The target is small ribosomal subunit protein bS20.

Target sequence: MAKRSRSVLKRIRQNEERRRRNRHYRTMVKNIVKKVRAAVESKDLEEARALLPEAVSIINKAVAKGVLHWRNASRKVSRLSRMVNSLQRQSSAS

Starting binder: MDLYEEVDEAGKEFFRLIVSSIDEEAMEELMRFKRRLQRLRREGDEEGMRELLEEVREAIRRYQ

Computed backbone of the complex, before any changes:
């Protein structure tokens, strides 16, 4: 069984702190995505349009912090945009 | 910073540039860049990664 040094233990603690921060940012992203979806489901175009920039800002921060890879972030933004744009087209047609 | 990291940083820069426009075609282009980078890294194709870096930088210039 390998003996752990102080530098190994320090890296373990730093990795745990990073995981906690990453989970926090992932939760923030999850919550704002939920809010956008809820606004779209309730046909609240005004709220959905207001929430979209906030969602983009939170996702962009997650990328800047290294929590979310830009590839995953771009997919999330694309899906949110499609939901809001679809709602906007429905509102205009009626 | 090694070549892979340079391409990945350019990809992140392109993402941050185009994310506010929320352009589906630009997002798909970015995803294609990422897939190419992963393949080129796996193959160890440094010349291919240099080519990709220039393509990403040109894409950035188009959207500015």
């Amino acid at each position: 069984m390998a003996k752990r040094s102080r530098s190994v233990l320090k890296r373990i603690r730093q990795n745990e702190e990073r995981r906690r921060r990453n989970r926090h940012y992932r939760t923030m992203v999850k919550n704002i995505v939920k809010k956008v979806r809820a606004a779209v489901e309730s046909k609240d175009l005004e709220e959905a349009r207001a929430l979209l920039p906030e969602a983009v800002s939170i996702i962009n921060k997650a990328v800047a912090k290294g929590v979310l890879h830009w590839r995953n972030a771009s997919r999330k933004v694309s899906r949110l945009s499609r939901m809001v744009n679809s709602l906007q087209r429905q509102s205009s047609a009626s | 910073m090694d070549l892979y990291e340079e391409v990945d940083e350019a990809g992140k820069e392109f993402f941050r540039l185009i994310v506010s426009s929320i352009d589906e075609e630009a997002m798909e282009e970015l995803m294609r860049f990422k897939r190419r980078l992963q393949r080129l890294r796996r193959e160890g194709d440094e010349e291919g990664m240099r080519e990709l870096l220039e393509e990403v930088r040109e894409a950035i210039r188009r959207y500015q």

Every structure and binding outcome here is a computed prediction, and none has been measured.

## Design 1

Which way does predicted affinity move with the binder mutation D8E?

Downward. Glutamate keeps the charge of Asp8, in the binder's first helix, on a longer side chain. Neither version can be placed reliably on the target, so contacts cannot explain the drop. The starting binder stays.

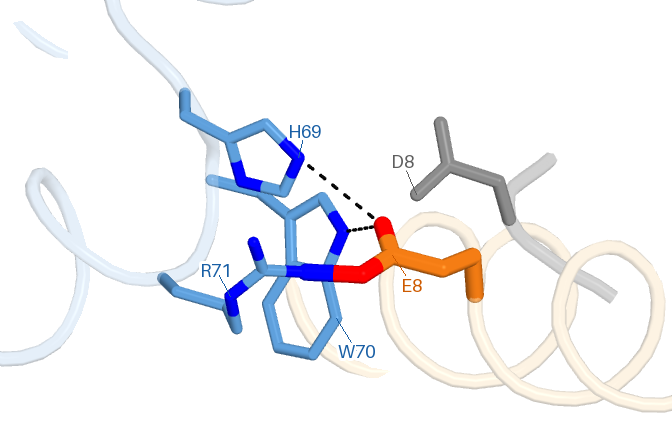
D8E near target His69, Trp70 and Arg71, with the old side chain gray, the new one orange and target residues blue. Throughout, dashed lines are the polar contacts of just the one model drawn; the text follows the consensus of the predictions, so the two can differ.

## Design 2

Is E24D an improvement or a regression over the starting binder?

Neither; predicted binding is about on par. The mutation shortens an acidic side chain in the second helix. The binder's placement remains uncertain, and Glu24 stays.

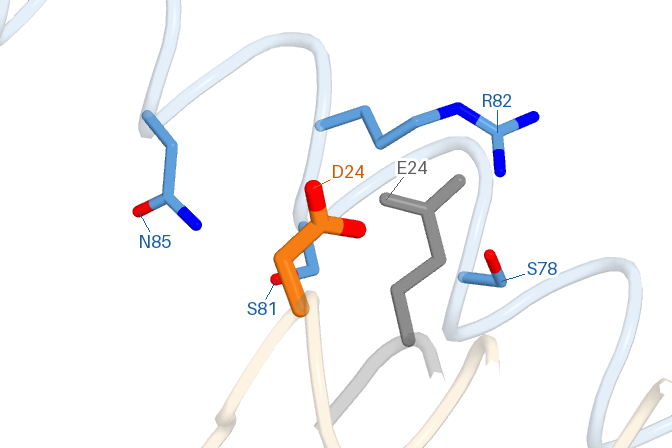
E24D with target Ser78, Ser81, Arg82 and Asn85.

## Design 3

R16Q: good idea or bad idea for binding?

Good idea; predicted affinity rises. The binder now has a credible placement, with Gln16 in its first helix grazing target Asn60, Val63 and Ala64. Such light contact suggests the benefit may come from shedding a positive charge near a very basic target. R16Q is carried forward.

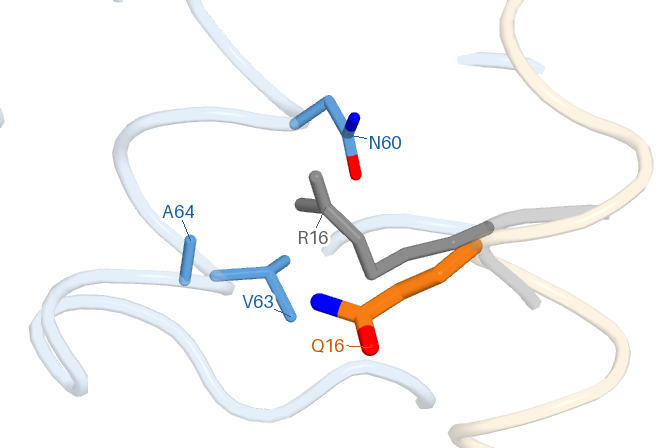
R16Q with target Asn60, Val63 and Ala64.

## Design 4

Would adding I22L and M31H give a better binder than the best design so far?

Yes, a far better one, by prediction. In the binder's loop, Ile22 lies against target Leu52, Pro53 and Val56; leucine keeps the hydrophobic contacts with Leu52 and Val56. In the second helix, His31 meets target Ser74 as methionine does, and adds a hydrogen bond to Ser78. That polar pairing may help, but neither mutation is tested alone. Both are kept.

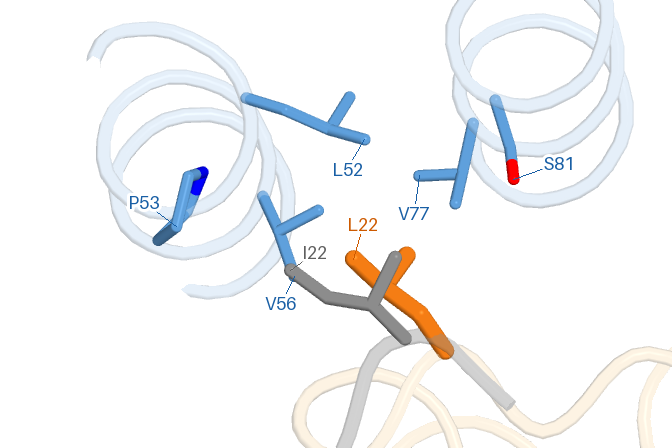
I22L with target Leu52, Pro53, Val56, Val77 and Ser81.

## Design 5

Does K12H impair binding?

Yes, predicted binding is badly impaired. Lys12, in the first helix, spans target Val63 and Trp70, while the shorter histidine reaches only Trp70. Binder Phe15 and Gln16 also lose target Val63, and binder Val19 loses target Asn60. New contacts with target Trp70 and Ser78 apparently cannot compensate. Lys12 stays.

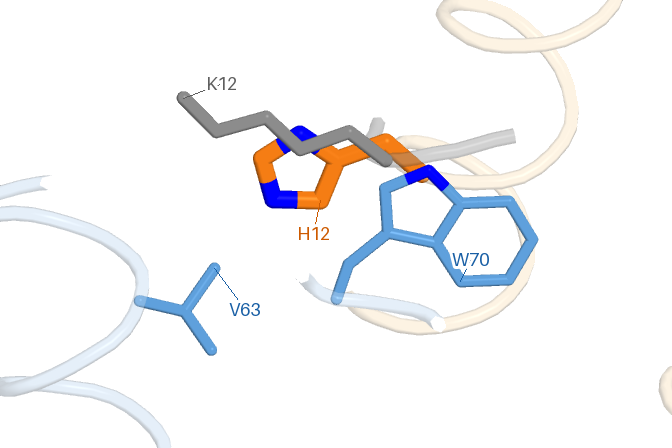
K12H with target Val63 and Trp70.

## Design 6

Where does predicted affinity go with E24T and H31T together?

Downward. In the second helix, Glu24 gives up its hydrogen bond to target Asn85, and His31 its hold on target Ser74 and Ser78. Neither threonine finds a lasting partner, perhaps for lack of reach, and binder Lys34 loses target Trp70. Either mutation could be responsible, and both are dropped.

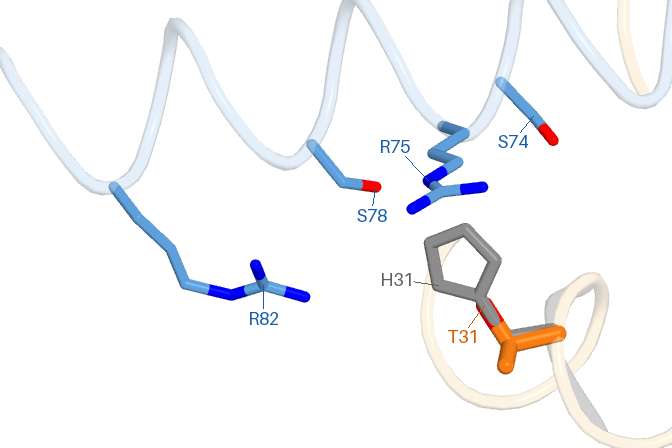
H31T with target Ser74, Arg75, Ser78 and Arg82.

## Design 7

Is Y4Q a step forward or back from the best design so far?

Neither; modelled binding is about level. Tyr4, in the first helix, only brushes target Arg71, and glutamine makes no consistent contact, so little seems to be at stake. Binder Arg41 also comes near the like-charged target Arg71. Tyr4 stays.

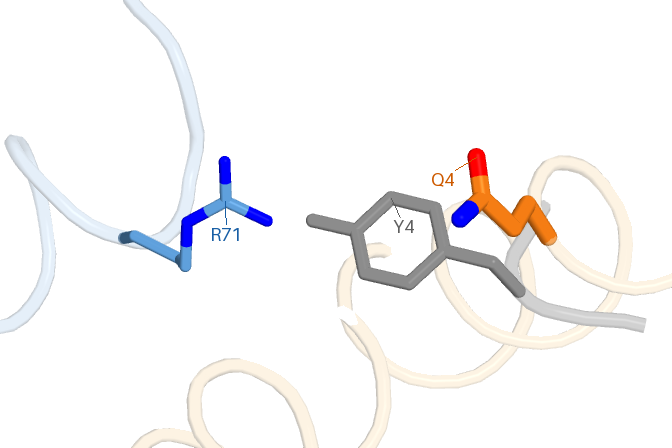
Y4Q with target Arg71.

## Design 8

Is D8S a good or a bad idea for binding?

A bad idea; predicted binding drops. Binder Asp8 hydrogen-bonds to target His69 and Trp70, makes a backbone hydrogen bond with Trp70, and forms a salt bridge with Arg71. Serine keeps the backbone bond and hydrogen-bonds to Arg71, but loses the rest, probably because it is shorter and uncharged. Asp8 stays.

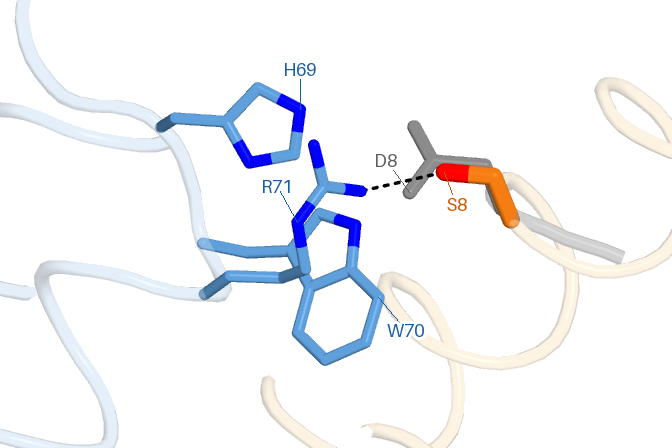
D8S with target His69, Trp70 and Arg71.

## Design 9

Would ordering D8Y with K34R give a better binder?

No, it is predicted to be far worse. The binder no longer has a dependable placement. Tyrosine removes the charge Asp8 offers to target Arg71, while arginine replaces second-helix Lys34, which rests against target Trp70 and Arg71. Losing aspartate is a plausible cause, though the two effects cannot be separated. Neither mutation is kept.

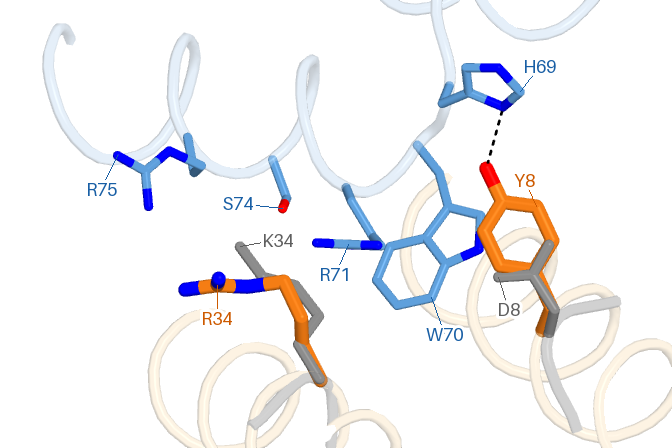
D8Y and K34R with target His69, Trp70, Arg71, Ser74 and Arg75.

## Design 10

Do K12R and F15Y together impair binding?

Yes, severely, according to the prediction. Binder Arg12 keeps target Trp70 but loses lysine's contact with Val63. Tyr15, also in the first helix, touches target Val63, Trp70, Ala73 and Ser74 just as phenylalanine does. Its hydroxyl may be costly to bury in this largely nonpolar patch, but the contacts do not settle the cause. Both mutations are dropped.

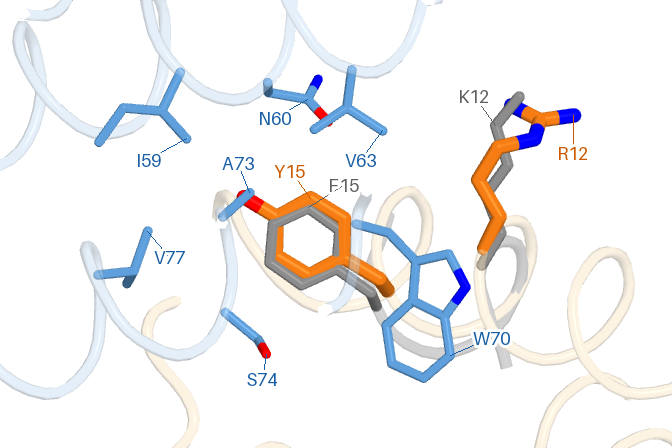
F15Y and K12R with target residues including Val63, Trp70, Ala73 and Ser74.

## Design 11

Which way does computed affinity move with V19F and H31S?

Sharply downward. Val19, in the first helix, nestles against target Val56, Asn60 and Val77; phenylalanine loses Val77. Binder Ser31 holds neither of histidine's serine partners. Binder Asp8 also loses its bond to target His69, and binder Lys12 and Phe15 leave target Val63. The bulky ring may pry the interface apart, though losing histidine could contribute too. Neither mutation is kept.

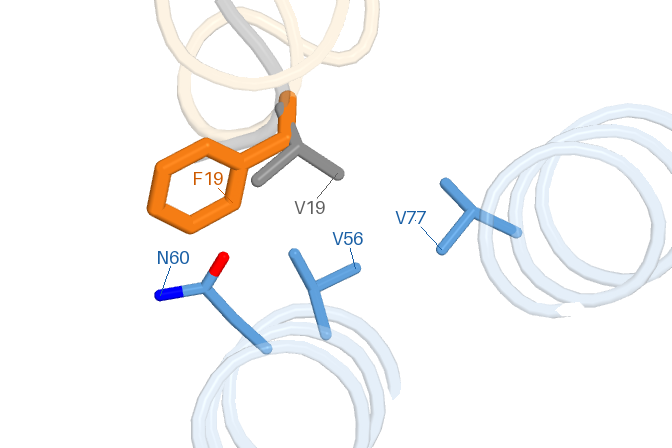
V19F with target Val56, Asn60 and Val77.

## Design 12

Is V19A an improvement or a regression over the best design so far?

A regression in predicted binding. Alanine only skims target Val56 and Asn60 and misses Val77. Binder Phe15 trades target Val63 for Val77, and binder Asp8 gains packing against target Trp70. Alanine seems too small to fill valine's space, so Val19 stays.

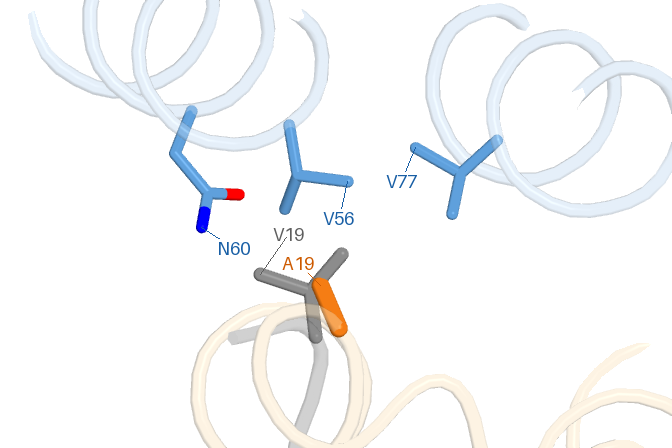
V19A with target Val56, Asn60 and Val77.

## Design 13

D8V: good move or bad move for binding?

Bad move; expected affinity falls steeply. Of Asp8's polar contacts, valine retains only the backbone hydrogen bond with target Trp70, since its side chain can neither hydrogen-bond nor pair with a charge. That likely explains the fall. Binder Phe15 gains target Val77, but binder Lys34 comes near the similarly positive target Arg75. Asp8 stays.

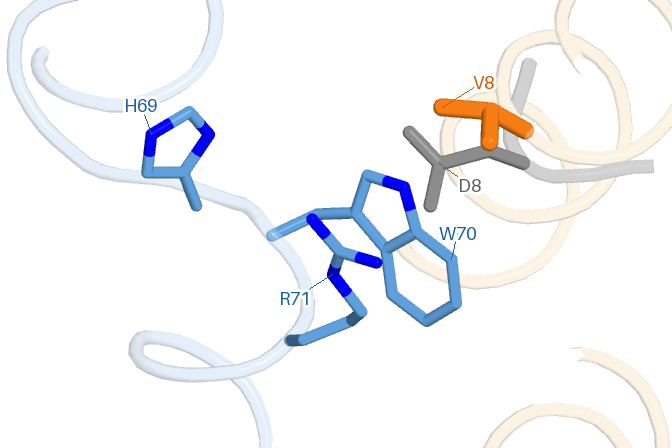
D8V with target His69, Trp70 and Arg71.

## Design 14

Would combining L30Y and K34G give a better binder?

No, a much worse one, as modelled. Both second-helix residues, Leu30 and Lys34, lie against target Trp70, and with both replaced the binder cannot be placed reliably. Tyrosine might crowd the tryptophan, or glycine might loosen the helix; this design alone cannot say. The pair is dropped.

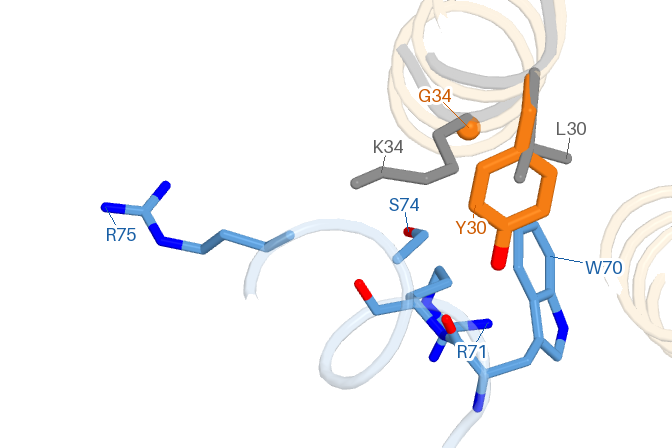
L30Y and K34G, laid onto the earlier design's pose, with target Trp70, Arg71, Ser74 and Arg75.

## Design 15

Does K34G alone impair binding?

No, it improves predicted binding. Glycine keeps only a trace of lysine's contact with target Trp70 and Arg71, but binder Gln38 now settles against Arg71. Binder Phe15 reaches target Asn60, and binder His31 hydrogen-bonds to the backbone of target Ser74. Removing a long, positive side chain near target arginines may allow a closer fit. This also points to L30Y as the problem in the previous pair. K34G is carried forward.

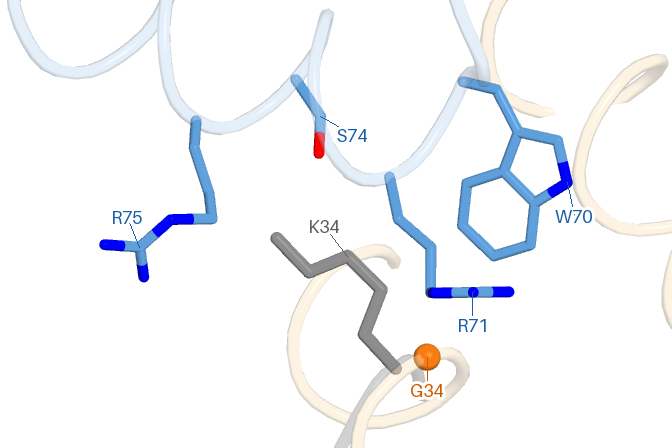
K34G with target Trp70, Arg71, Ser74 and Arg75.

## Design 16

In which direction does F15T send predicted affinity?

Far downward. Binder Phe15 contacts target Asn60, Val63, Trp70, Ala73 and Ser74, whereas threonine scarcely reaches Val63 and Trp70, and the binder sits differently. The ring appears to anchor the middle of the interface. Phe15 stays.

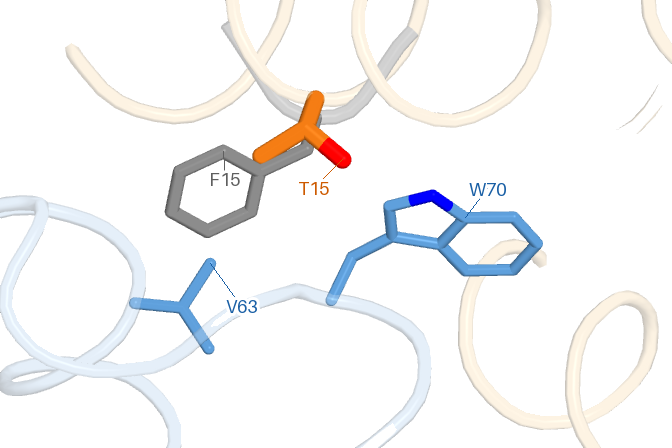
F15T, with the old binder laid onto the new pose, beside target Val63 and Trp70.

## Design 17

Is G11L a gain or a loss against the best design so far?

Neither; it is predicted to perform about equally. Gly11, in the first helix, has only faint contact with target Trp70. Leucine packs against that residue, but binder His31 loses its bond to the backbone of target Ser74, and the effects may cancel. Gly11 stays.

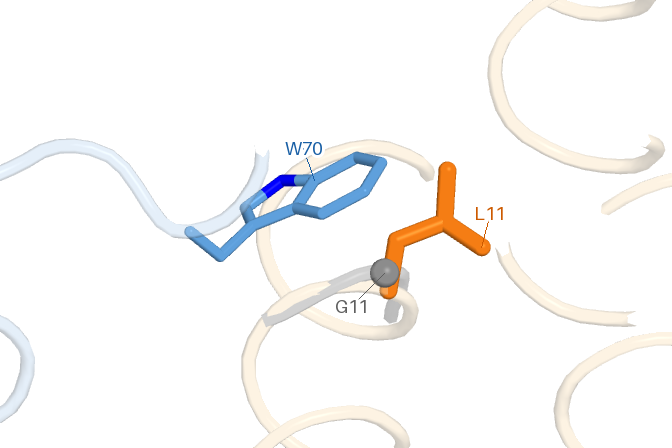
G11L with target Trp70.

## What this target wants

The best design overall carries R16Q, I22L, M31H and K34G. It has a confidently modelled interface and is predicted to bind far better than the start.

Final sequence: MDLYEEVDEAGKEFFQLIVSSLDEEAMEELHRFGRRLQRLRREGDEEGMRELLEEVREAIRRYQ

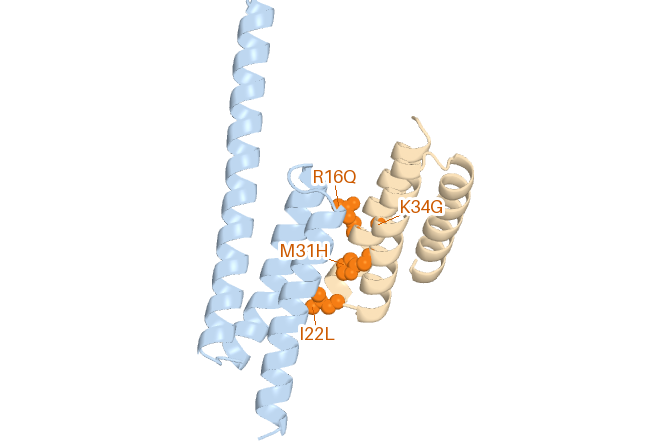
The final complex, with the target pale blue, the binder pale orange and side chains that differ from the start as orange spheres.

On the binder's first helix, the predictions favor a short acid, Asp8, facing target His69, Trp70 and Arg71, and a long, flexible Lys12 across target Val63 and Trp70. They also favor the nonpolar ring of Phe15 at the center, a medium-sized Val19 against target Val56, Asn60 and Val77, and neutral glutamine over arginine at position 16.

Further along, the favored binder sets hydrophobic Leu22 against target Leu52 and Val56, Met27 against target Ser74 and Val77, and Leu30 against target Trp70. Its polar His31 meets target Ser74, and Gly34 seems to leave room for Gln38 to reach target Arg71. Of these positions, only 34 is tested alone.

The predictions argue against replacing Asp8, shrinking Phe15 or Val19, using histidine at 12, or restoring the positive residues at 16 and 34. Less certainly, since the evidence comes from paired mutations, they also disfavor bulky rings at 19 or 30 and short side chains at 31.